Nanobody side chains at the surface of an MqsA family antitoxin

The target is an MqsA family antitoxin from a type II toxin-antitoxin system of Gammaproteobacteria, possibly just one domain of the protein.

Target sequence: MGNFNGKSCPFCGEGVMNRENRDTEYHYKGHTLLIQQPGIHCSCCEEAILEPDDVKFNRIDIQAFRARVDGIIEPKKIRSIRKALGLNQKDAGELFGGGHNAFSRYERGELAPPKALSMLLDLLDSHKEIRKEILK

The binder is a nanobody of 120 residues. Both chains are numbered sequentially, with no antibody numbering scheme.

Starting nanobody: QVKLQQSGGGLVQPGGSLRLSCAASESILGALFAGWYRQAPGNQRELVATISSSGRIYYADSVKGRFTISRDNAKNTVYLQMNNLEPGDTAVYYCNLIERLIKGLAESYWGQGTQVTVSS

This is the structural model for those sequences.
């Protein structure tokens, strides 16, 4: 798509930009996630230019990491708990609020659940004995 | 996600002028670089001009003195004024924004492309 590969680094002016996967530290609120970031990376400084597919490569892992740091339940765990409760996405939206499309969006990582809902889902995961109380 | 809408291309005679526009769906005030690239059939996309967030401008040697890049932050639009056009300028022109995603990672966005044809 873009032709940054093999060119001088626009950020530092001294490096050469190369298409590669590089170990990269993603920092969020004092926590660090190590990711394999595809992109067009500078040989001298830490800058990289990401094309659309490079950005998407780590999207789910980064969203899950941010959710863990924020105390928000991650998308895959939401799906697991919903299924463990025997609910489809529509019924989960009616029971927990947010409407018929909310759980579809939570589970795709498009929308973070409210923190109170995230905490409730975590409790339901950890304390199977109270699941019947919520399903009335 | 930034969307870029291009306009302003077309067919012109050698020596003519065209102005290309690239309108962004979001503010471009903080973009690290805005630029124009072009691609002739059978060739790789090549850099034509860039303008940085600080206003530094670069032009490819082949267009220096003939093309002018500018931006209007209030309209979220990047322009390429192309004067004294030559047949070798015939290409699809793409606008590009480079925006900060996080420290150390910048994201590249591309417009849909605009055909410029210079024929005698």
């Amino acid at each position: 798509m873009g032709n940054f590969n093999g060119k001088s680094c626009p950020f530092c002016g001294e490096g050469v930009m190369n298409r590669e996967n590089r170990d990269t530290e993603y920092h969020y609120k004092g926590h660090t996630l190590l990711i394999q970031q595809p992109g067009i990376h500078c040989s001298c400084c830490e800058e990289a230019i990401l094309e659309p597919d490079d950005v998407k490569f780590n999207r789910i892992d980064i969203q899950a990491f941010r959710a863990r740091v924020d105390g928000i339940i991650e998308p895959k765990k939401i799906r697991s708990i919903r299924k463990a409760l025997g609910l489809n996405q529509k019924d989960a939206g009616e029971l927990f609020g947010g409407g018929h499309n909310a759980f579809s969006r939570y589970e795709r990582g498009e929308l973070a659940p409210p923190k109170a809902l995230s905490m409730l889902l975590d409790l339901l995961d950890s304390h199977k004995e109270i699941r019947k109380e919520i399903l009335k | 996600q930034v969307k870029l809408q291009q306009s302003g291309g077309g067919l012109v005679q050698p020596g003519g002028s065209l102005r290309l526009s690239c309108a962004a769906s979001e503010s471009i005030l903080g973009a690290l670089f805005a630029g124009w690239y072009r691609q002739a059939p059978g060739n790789q996309r090549e850099l034509v001009a860039t303008i940085s967030s600080s206003g530094r401008i670069y032009y490819a040697d082949s267009v220096k003195g003939r093309f002018t890049i500018s931006r209007d932050n209030a309209k979220n639009t990047v322009y390429l004024q192309m004067n004294n056009l030559e047949p070798g300028d015939t290409a699809v022109y793409y606008c590009n924004l480079i925006e900060r995603l996080i420290k150390g990672l910048a994201e590249s966005y591309w417009g849909q492309g605009t055909q410029v044809t210079v024929s005698s």

The target's site centers on a strand running from Ala48 to Leu50, with Tyr26 and Gln37 on other strands and Val55 and Ile62 in helices. Its loops contribute Phe4, Pro10, Phe11 and the acidic Glu46, Glu47 and Glu51. The nanobody's CDR3 pairs with the central strand through backbone hydrogen bonds, CDR1 covers Pro10 and Phe11, and framework residues meet the target's N-terminus. Every structure and binding effect here is a computational prediction, with no experiment behind it.

The first mutant is F33Y+L101N. The binder's Phe33, in CDR1, rests against the target's Pro10 and Phe11, while Leu101, in CDR3, only grazes the target's Leu50. Computed binding goes down sharply, and no reliable pose emerges. Both swaps bring polar groups toward nonpolar surface, a plausible cost, though their effects cannot be separated.

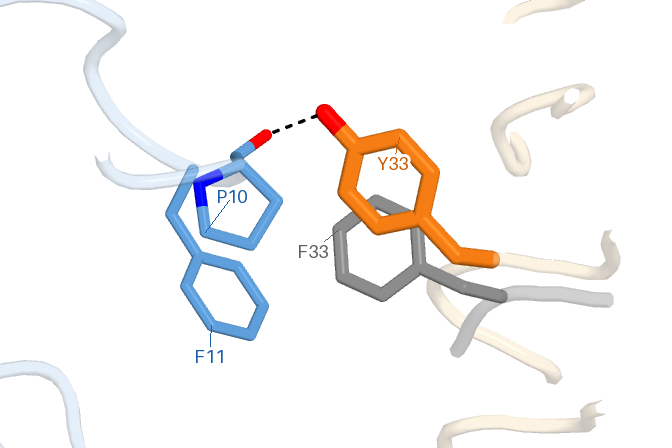
F33Y beside the target's Pro10 and Phe11, with the old side chain gray, the new one orange and target residues blue. Dashes in these pictures mark polar contacts in a single prediction; the description keeps to bonds found in a majority of the models.

F33S+L101R changes the same two residues, again from the starting design. The calculation strongly disfavors it and cannot place the nanobody with confidence. Serine gives up the ring that covered the target's Pro10 and Phe11, and arginine brings charge near its Leu50. Either could be responsible.

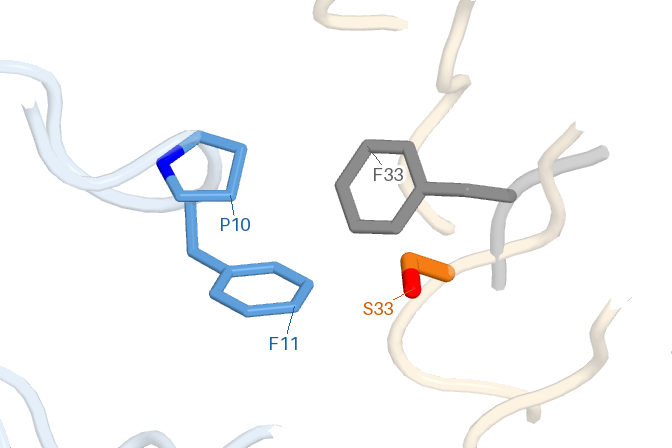
F33S with the target's Pro10 and Phe11.

L101W+E107V replaces the lightly engaged Leu101 along with Glu107, a CDR3 residue lying against the target's Val55. It is computed to be highly favorable and becomes the best design so far. Trp101 spreads across the target's Tyr26, Leu50 and Ile62, and Val107 keeps the Val55 contact, although the binder's Leu105 leaves Gln37. A broad ring probably fills this hydrophobic patch better, while valine spares it a nearby charge.

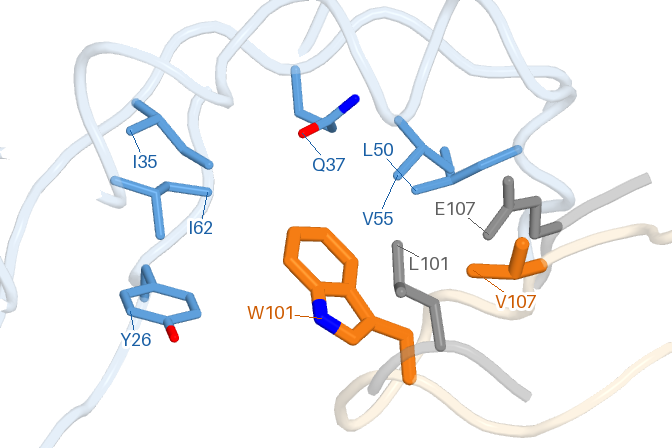
L101W+E107V among the target's Tyr26, Gln37, Leu50, Val55 and Ile62.

R100W+I102W+S108G alters three CDR3 residues. Arg100 forms a salt bridge with the target's Glu47, Ile102 now just brushes its Thr24 and Glu25, and Ser108 makes a backbone hydrogen bond with its Leu50. The mutant is predicted to be severely deleterious, with no dependable pose. Loss of the charge pair, the bulk of two tryptophans and a more flexible backbone at 108 could all contribute.

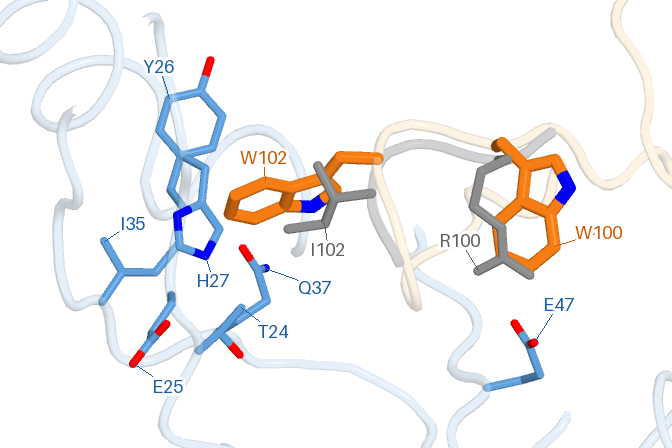
I102W and R100W near the target's Thr24, Glu25, Tyr26 and Glu47.

In G30N+I57T+S108N, the binder's Gly30 in CDR1 and Ile57 in CDR2 have no lasting contact with the target, while Ser108 has its backbone bond to Leu50. The result is predicted to be neutral, so the swaps are not kept. Asn108 preserves that bond and adds a hydrogen bond to the target's Glu51. Elsewhere, the binder's Leu105 reaches Thr24 and Gln37, but its Trp110 leaves Phe4. The gains and losses may cancel.

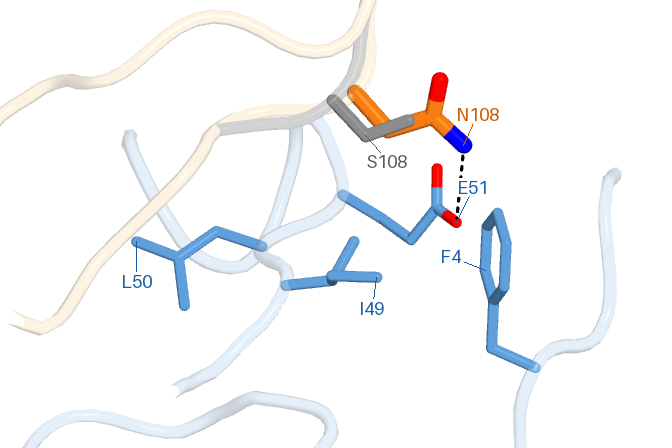
S108N beside the target's Phe4, Ile49, Leu50 and Glu51.

S52D+K103P changes Ser52 in CDR2 and Lys103 in CDR3, neither of which consistently touches the target. Computed binding goes up, and both swaps are carried forward. The new residues also stay off the target, and the only added contact is between framework Trp110 and the target's Met1. That hardly explains the gain. Proline may stiffen CDR3 in a useful shape, but this is conjecture.

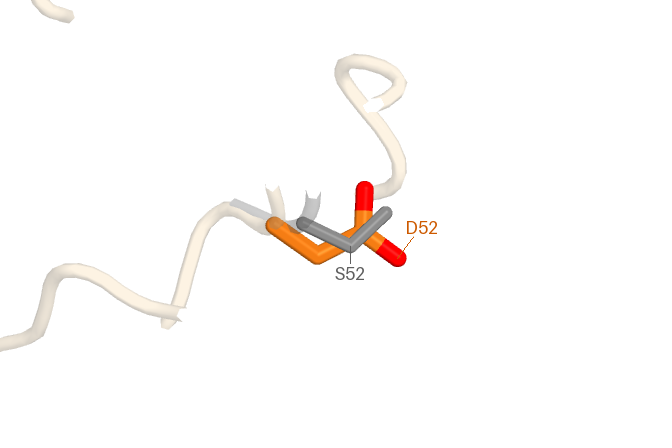
S52D, with no target residue close enough to be drawn.

A34L+E99V+G104Y combines swaps at the binder's Ala34 and Glu99, both without persistent target contacts, with one at Gly104, whose backbone bonds to the target's Ala48. The calculation favors this mutant, making it the best design so far. Tyr104 keeps the backbone bond while leaning on the target's Glu46 and hydrogen bonding to it. The binder's Trp101 gains Gln37 and Val55 and its Asn96 gains Phe4, while the framework loses contacts with Met1 and Glu51. Tyrosine offers the most direct explanation, but Leu34 and Val99, still off the target, may help shape the loops.

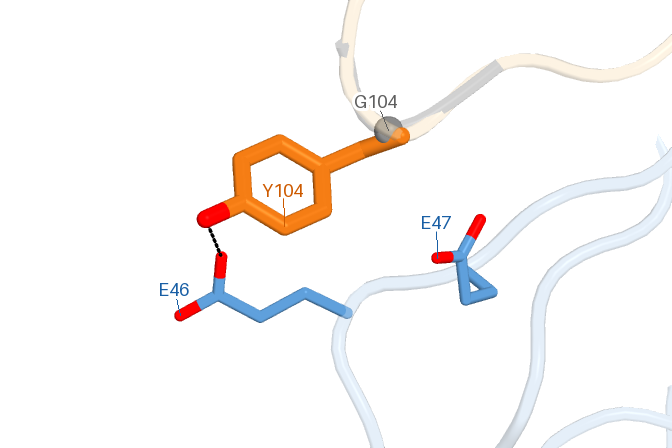
G104Y next to the target's Glu46 and Glu47.

R100V+L105G+S108Y replaces the arginine paired with the target's Glu47, the leucine resting on its Leu50, and the serine that now touches its Phe4 as well as bonding to Leu50. Computed binding falls steeply, and the pose becomes uncertain. Removing a salt bridge and a hydrophobic side chain while adding a large ring may disturb CDR3 along much of its length.

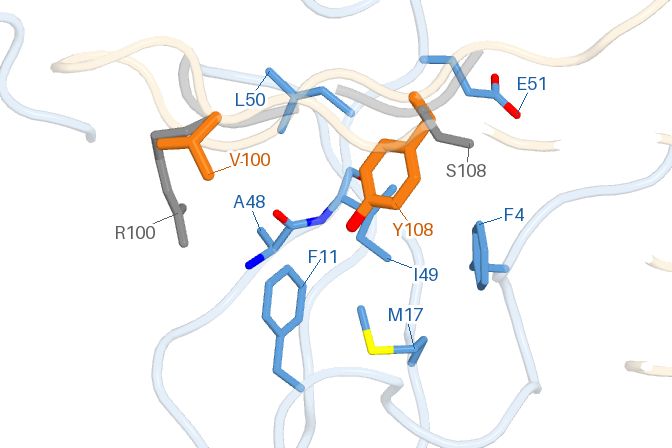
S108Y and R100V laid onto the earlier design's pose, near the target's Phe4, Phe11 and Ala48 through Glu51.

W101F+V107I makes two conservative swaps. The binder's Trp101 spans the target's Gln37, Leu50, Val55 and Ile62, and Val107 touches Leu50 and Val55. The pair is computed to be unfavorable. Phe101 retains only Leu50 and Ile107 only Val55, while the binder's Asn96 and Ser108 lose Phe4. The smaller ring seems unable to span the patch, suggesting that size and shape matter as well as hydrophobicity.

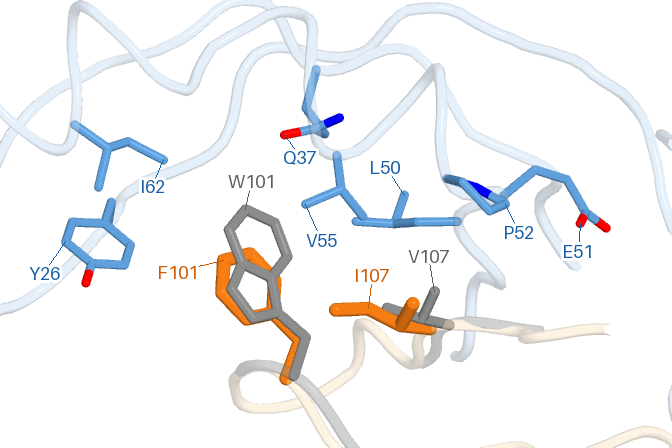
W101F+V107I with the target's Gln37, Leu50, Val55 and Ile62.

A106F+S108M enlarges two strand-pairing residues. The binder's Ala106 makes backbone bonds to the target's Ala48 and Leu50, and Ser108 bonds to Leu50 beside Phe4. The change is predicted to be deleterious. The backbone bonds survive, Phe106 reaches the target's Phe11, and Met108 touches Gly2 and Phe4. However, the binder's Phe33 loses Phe11, and its Tyr37 and Asn96 lose Phe4. The larger side chains appear to displace their own neighbors.

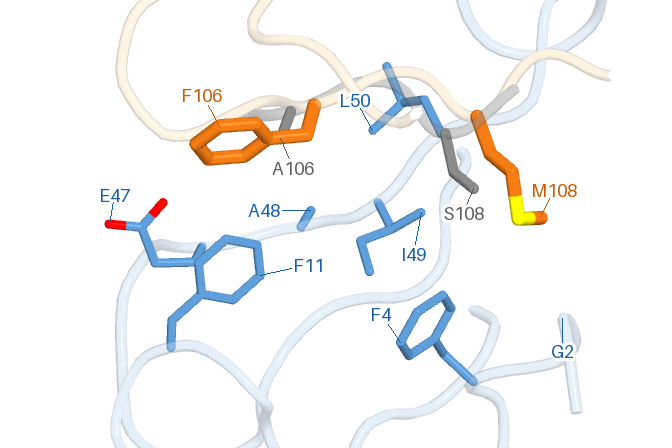
S108M and A106F near the target's Gly2, Phe4, Phe11, Ala48 and Leu50.

R100L+Y104W changes the residues facing the acidic loop: Arg100, paired with the target's Glu47, and Tyr104, bonded to its Glu46 and Ala48. The calculation disfavors this by a wide margin. Leu100 finds no stable partner, and Trp104 shifts to the target's Glu25 and His27. Backbone bonds to Ala48 disappear from both 104 and 106, so the mutant probably frays the strand pairing as well as releasing the glutamates.

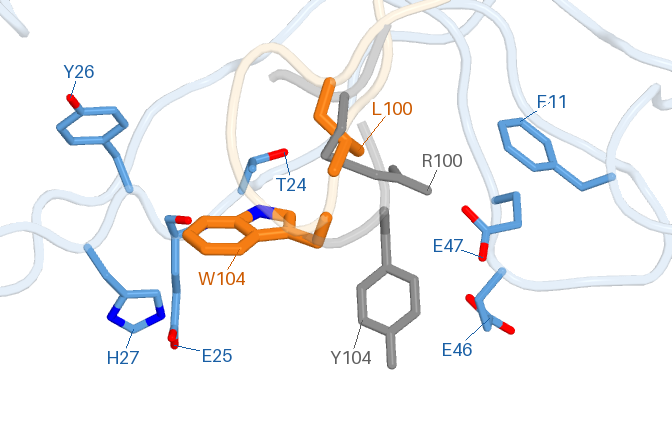
Y104W and R100L among the target's Glu25, His27, Glu46 and Glu47.

F33E+Y104I replaces the binder's ring on the target's Pro10 and Phe11 and the one on its Glu46. A large drop in computed binding follows. Glu33 forms a salt bridge with the target's Lys7 but abandons the nonpolar patch. Ile104 touches Glu46 and Glu47 and keeps its backbone bond, yet has no hydroxyl to offer Glu46. An exposed charge pair likely repays little of what is lost.

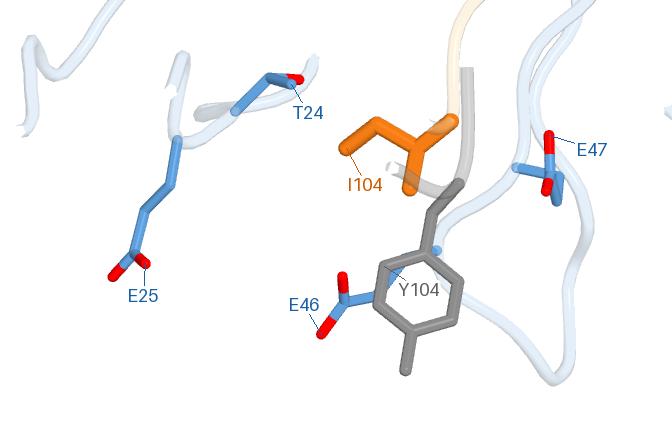
Y104I with the target's Thr24, Glu25, Glu46 and Glu47.

F33M+R100N+W101M alters the binder's contacts with Pro10 and Phe11, with Glu47, and with the patch around Leu50. It is computed to be very unfavorable, and no convincing pose is found. Methionine is hydrophobic but lacks a flat aromatic face, and asparagine is short and uncharged. All three contacts may weaken together.

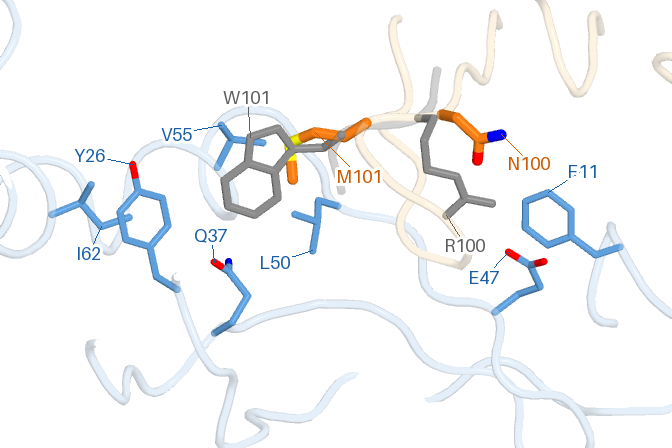
W101M and R100N near the target's Gln37, Glu47, Leu50, Val55 and Ile62.

A106S+S108F returns to the small binder residues whose backbones hold the target's Ala48 and Leu50. The calculation heavily disfavors it. Those bonds persist, and Phe108 contacts the target's Phe4, Ile49, Leu50 and Glu51, but the binder's Tyr37 and Asn96 again lose Phe4. Crowding at 108 is one possible cause, and a poorly satisfied hydroxyl at 106 is another.

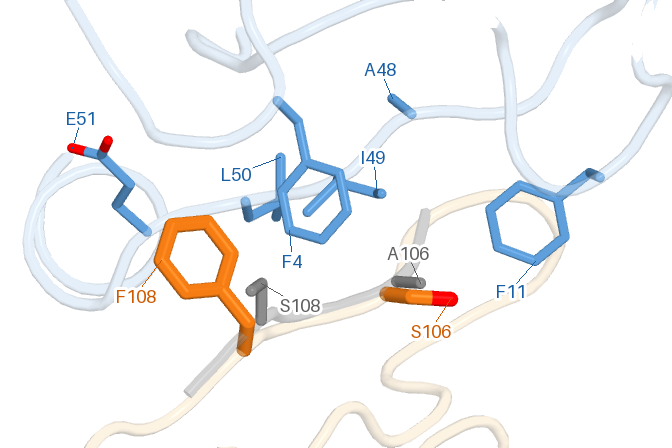
S108F and A106S against the target's Phe4, Phe11 and Ala48 through Glu51.

R100G+L105W+V107A changes Arg100, the partner of the target's Glu47, together with Leu105 and Val107, which both lie on its Leu50, the valine also touching Val55. The predicted effect is strongly deleterious, leaving the binding pose unresolved. Glycine removes the salt bridge, alanine reduces hydrophobic cover, and tryptophan may not fit at 105. No single swap can be blamed.

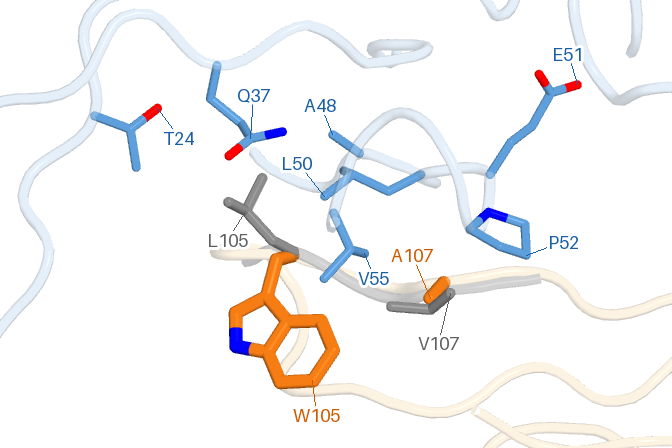
L105W and V107A laid onto the earlier design's pose, near the target's Thr24, Gln37, Leu50 and Val55.

In L32M+Y104V+S108T, the binder's Leu32 in CDR1 starts against the target's Phe11, Tyr104 against Glu46, and Ser108 against Phe4. Computed binding goes down. Met32 keeps Phe11, Thr108 adds Ile49 and Glu51, and the backbone bonds hold. Val104 still touches Glu46 but cannot hydrogen bond to it, and the binder's Trp101 loses Gln37. As with isoleucine at 104, the missing tyrosine is a reasonable suspect.

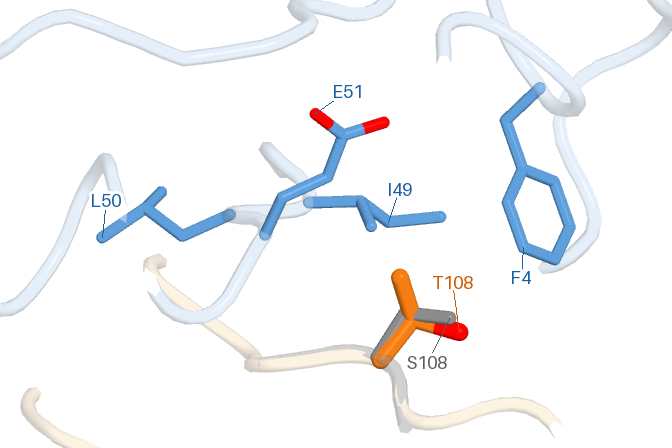
S108T beside the target's Phe4, Ile49, Leu50 and Glu51.

N96H+R100E+S108L replaces two binder residues touching the target's Phe4, Asn96 and Ser108, and the arginine paired with its Glu47. The mutant is computed to be unfavorable. His96 and Glu100 make no lasting contacts, while Leu108 touches Phe4 and Ile49. The binder's Tyr104 also loses its hydrogen bond to Glu46, and Trp110 leaves Phe4. Repulsion from the acidic loop may contribute, although a pose survives, so the salt bridge is not essential for modelled docking.

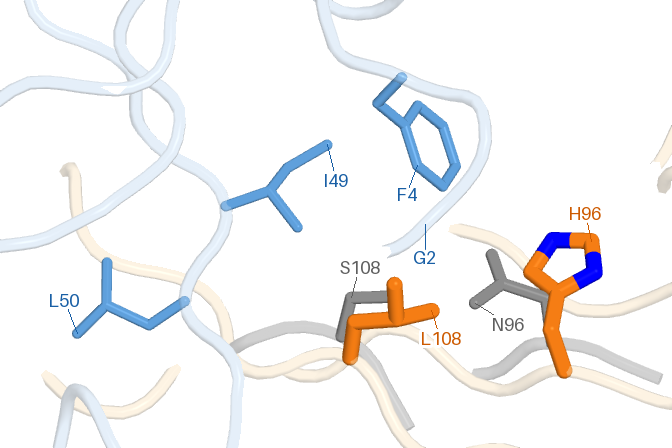
S108L and N96H near the target's Gly2, Phe4, Ile49 and Leu50.

L105H+A106L changes the binder's Leu105, which sits against the target's Leu50, and Ala106, backbone-bonded to Ala48 and Leu50. Computed binding goes down a great deal. His105 touches Ala48 and Leu50, and Leu106 reaches Phe11, but the binder's Leu32 and Phe33 lose their hold on the Pro10 and Phe11 patch. As with phenylalanine at 106, added bulk seems to compete with CDR1. The more polar histidine may add to the cost.

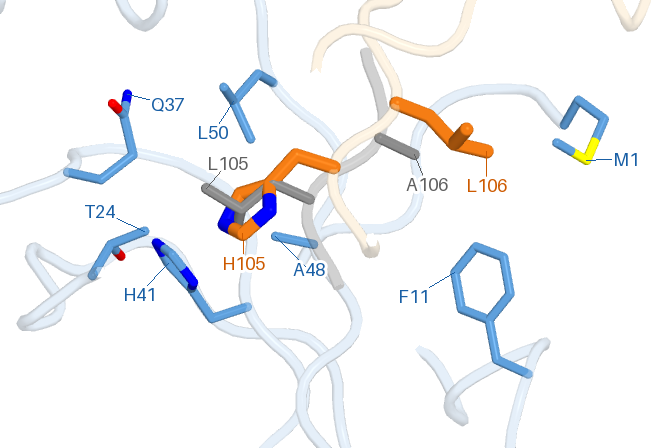
L105H+A106L among the target's Phe11, Gln37, Ala48 and Leu50.

The best design overall carries A34L+S52D+E99V+L101W+K103P+G104Y+E107V. It is predicted to bind far better than the start, with a confidently modelled interface.

Final nanobody: QVKLQQSGGGLVQPGGSLRLSCAASESILGALFLGWYRQAPGNQRELVATIDSSGRIYYADSVKGRFTISRDNAKNTVYLQMNNLEPGDTAVYYCNLIVRWIPYLAVSYWGQGTQVTVSS

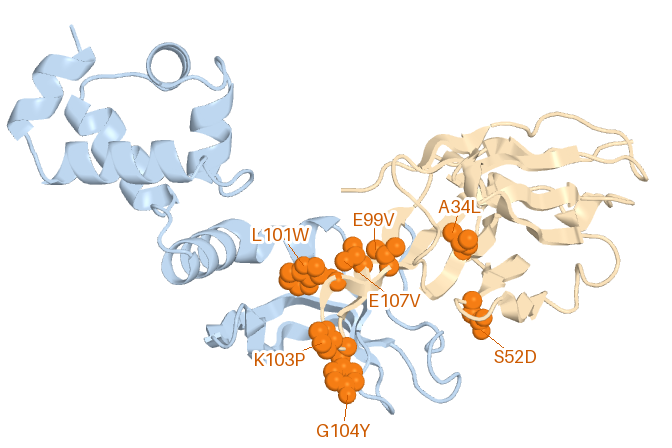
The whole final complex, with the target pale blue, the binder pale orange and side chains that differ from the start as orange spheres.

The predictions favor a binder whose CDR3 backbone pairs with the target's Ala48 and Leu50 through positions 104, 106 and 108. Around that pairing, they favor a broad tryptophan at 101 to span Gln37, Leu50, Val55 and Ile62, supported by aliphatic Leu105 and Val107. The acidic loop is best met by tyrosine at 104 for Glu46 and arginine at 100 for Glu47. The binder's Leu32 and Phe33 give nonpolar cover to the Pro10 and Phe11 patch, and its Tyr37, Asn96, Ile98 and Trp110 gather around Phe4.

The calculations argue for keeping alanine at 106 and a small polar residue at 108, serine or possibly asparagine. They argue against bulk there that displaces neighbors, against smaller or polar replacements at 101, and against giving up Phe33, Arg100 or Tyr104. Since every mutant combines swaps, these preferences are inferred from patterns, and no swap's effect is established alone.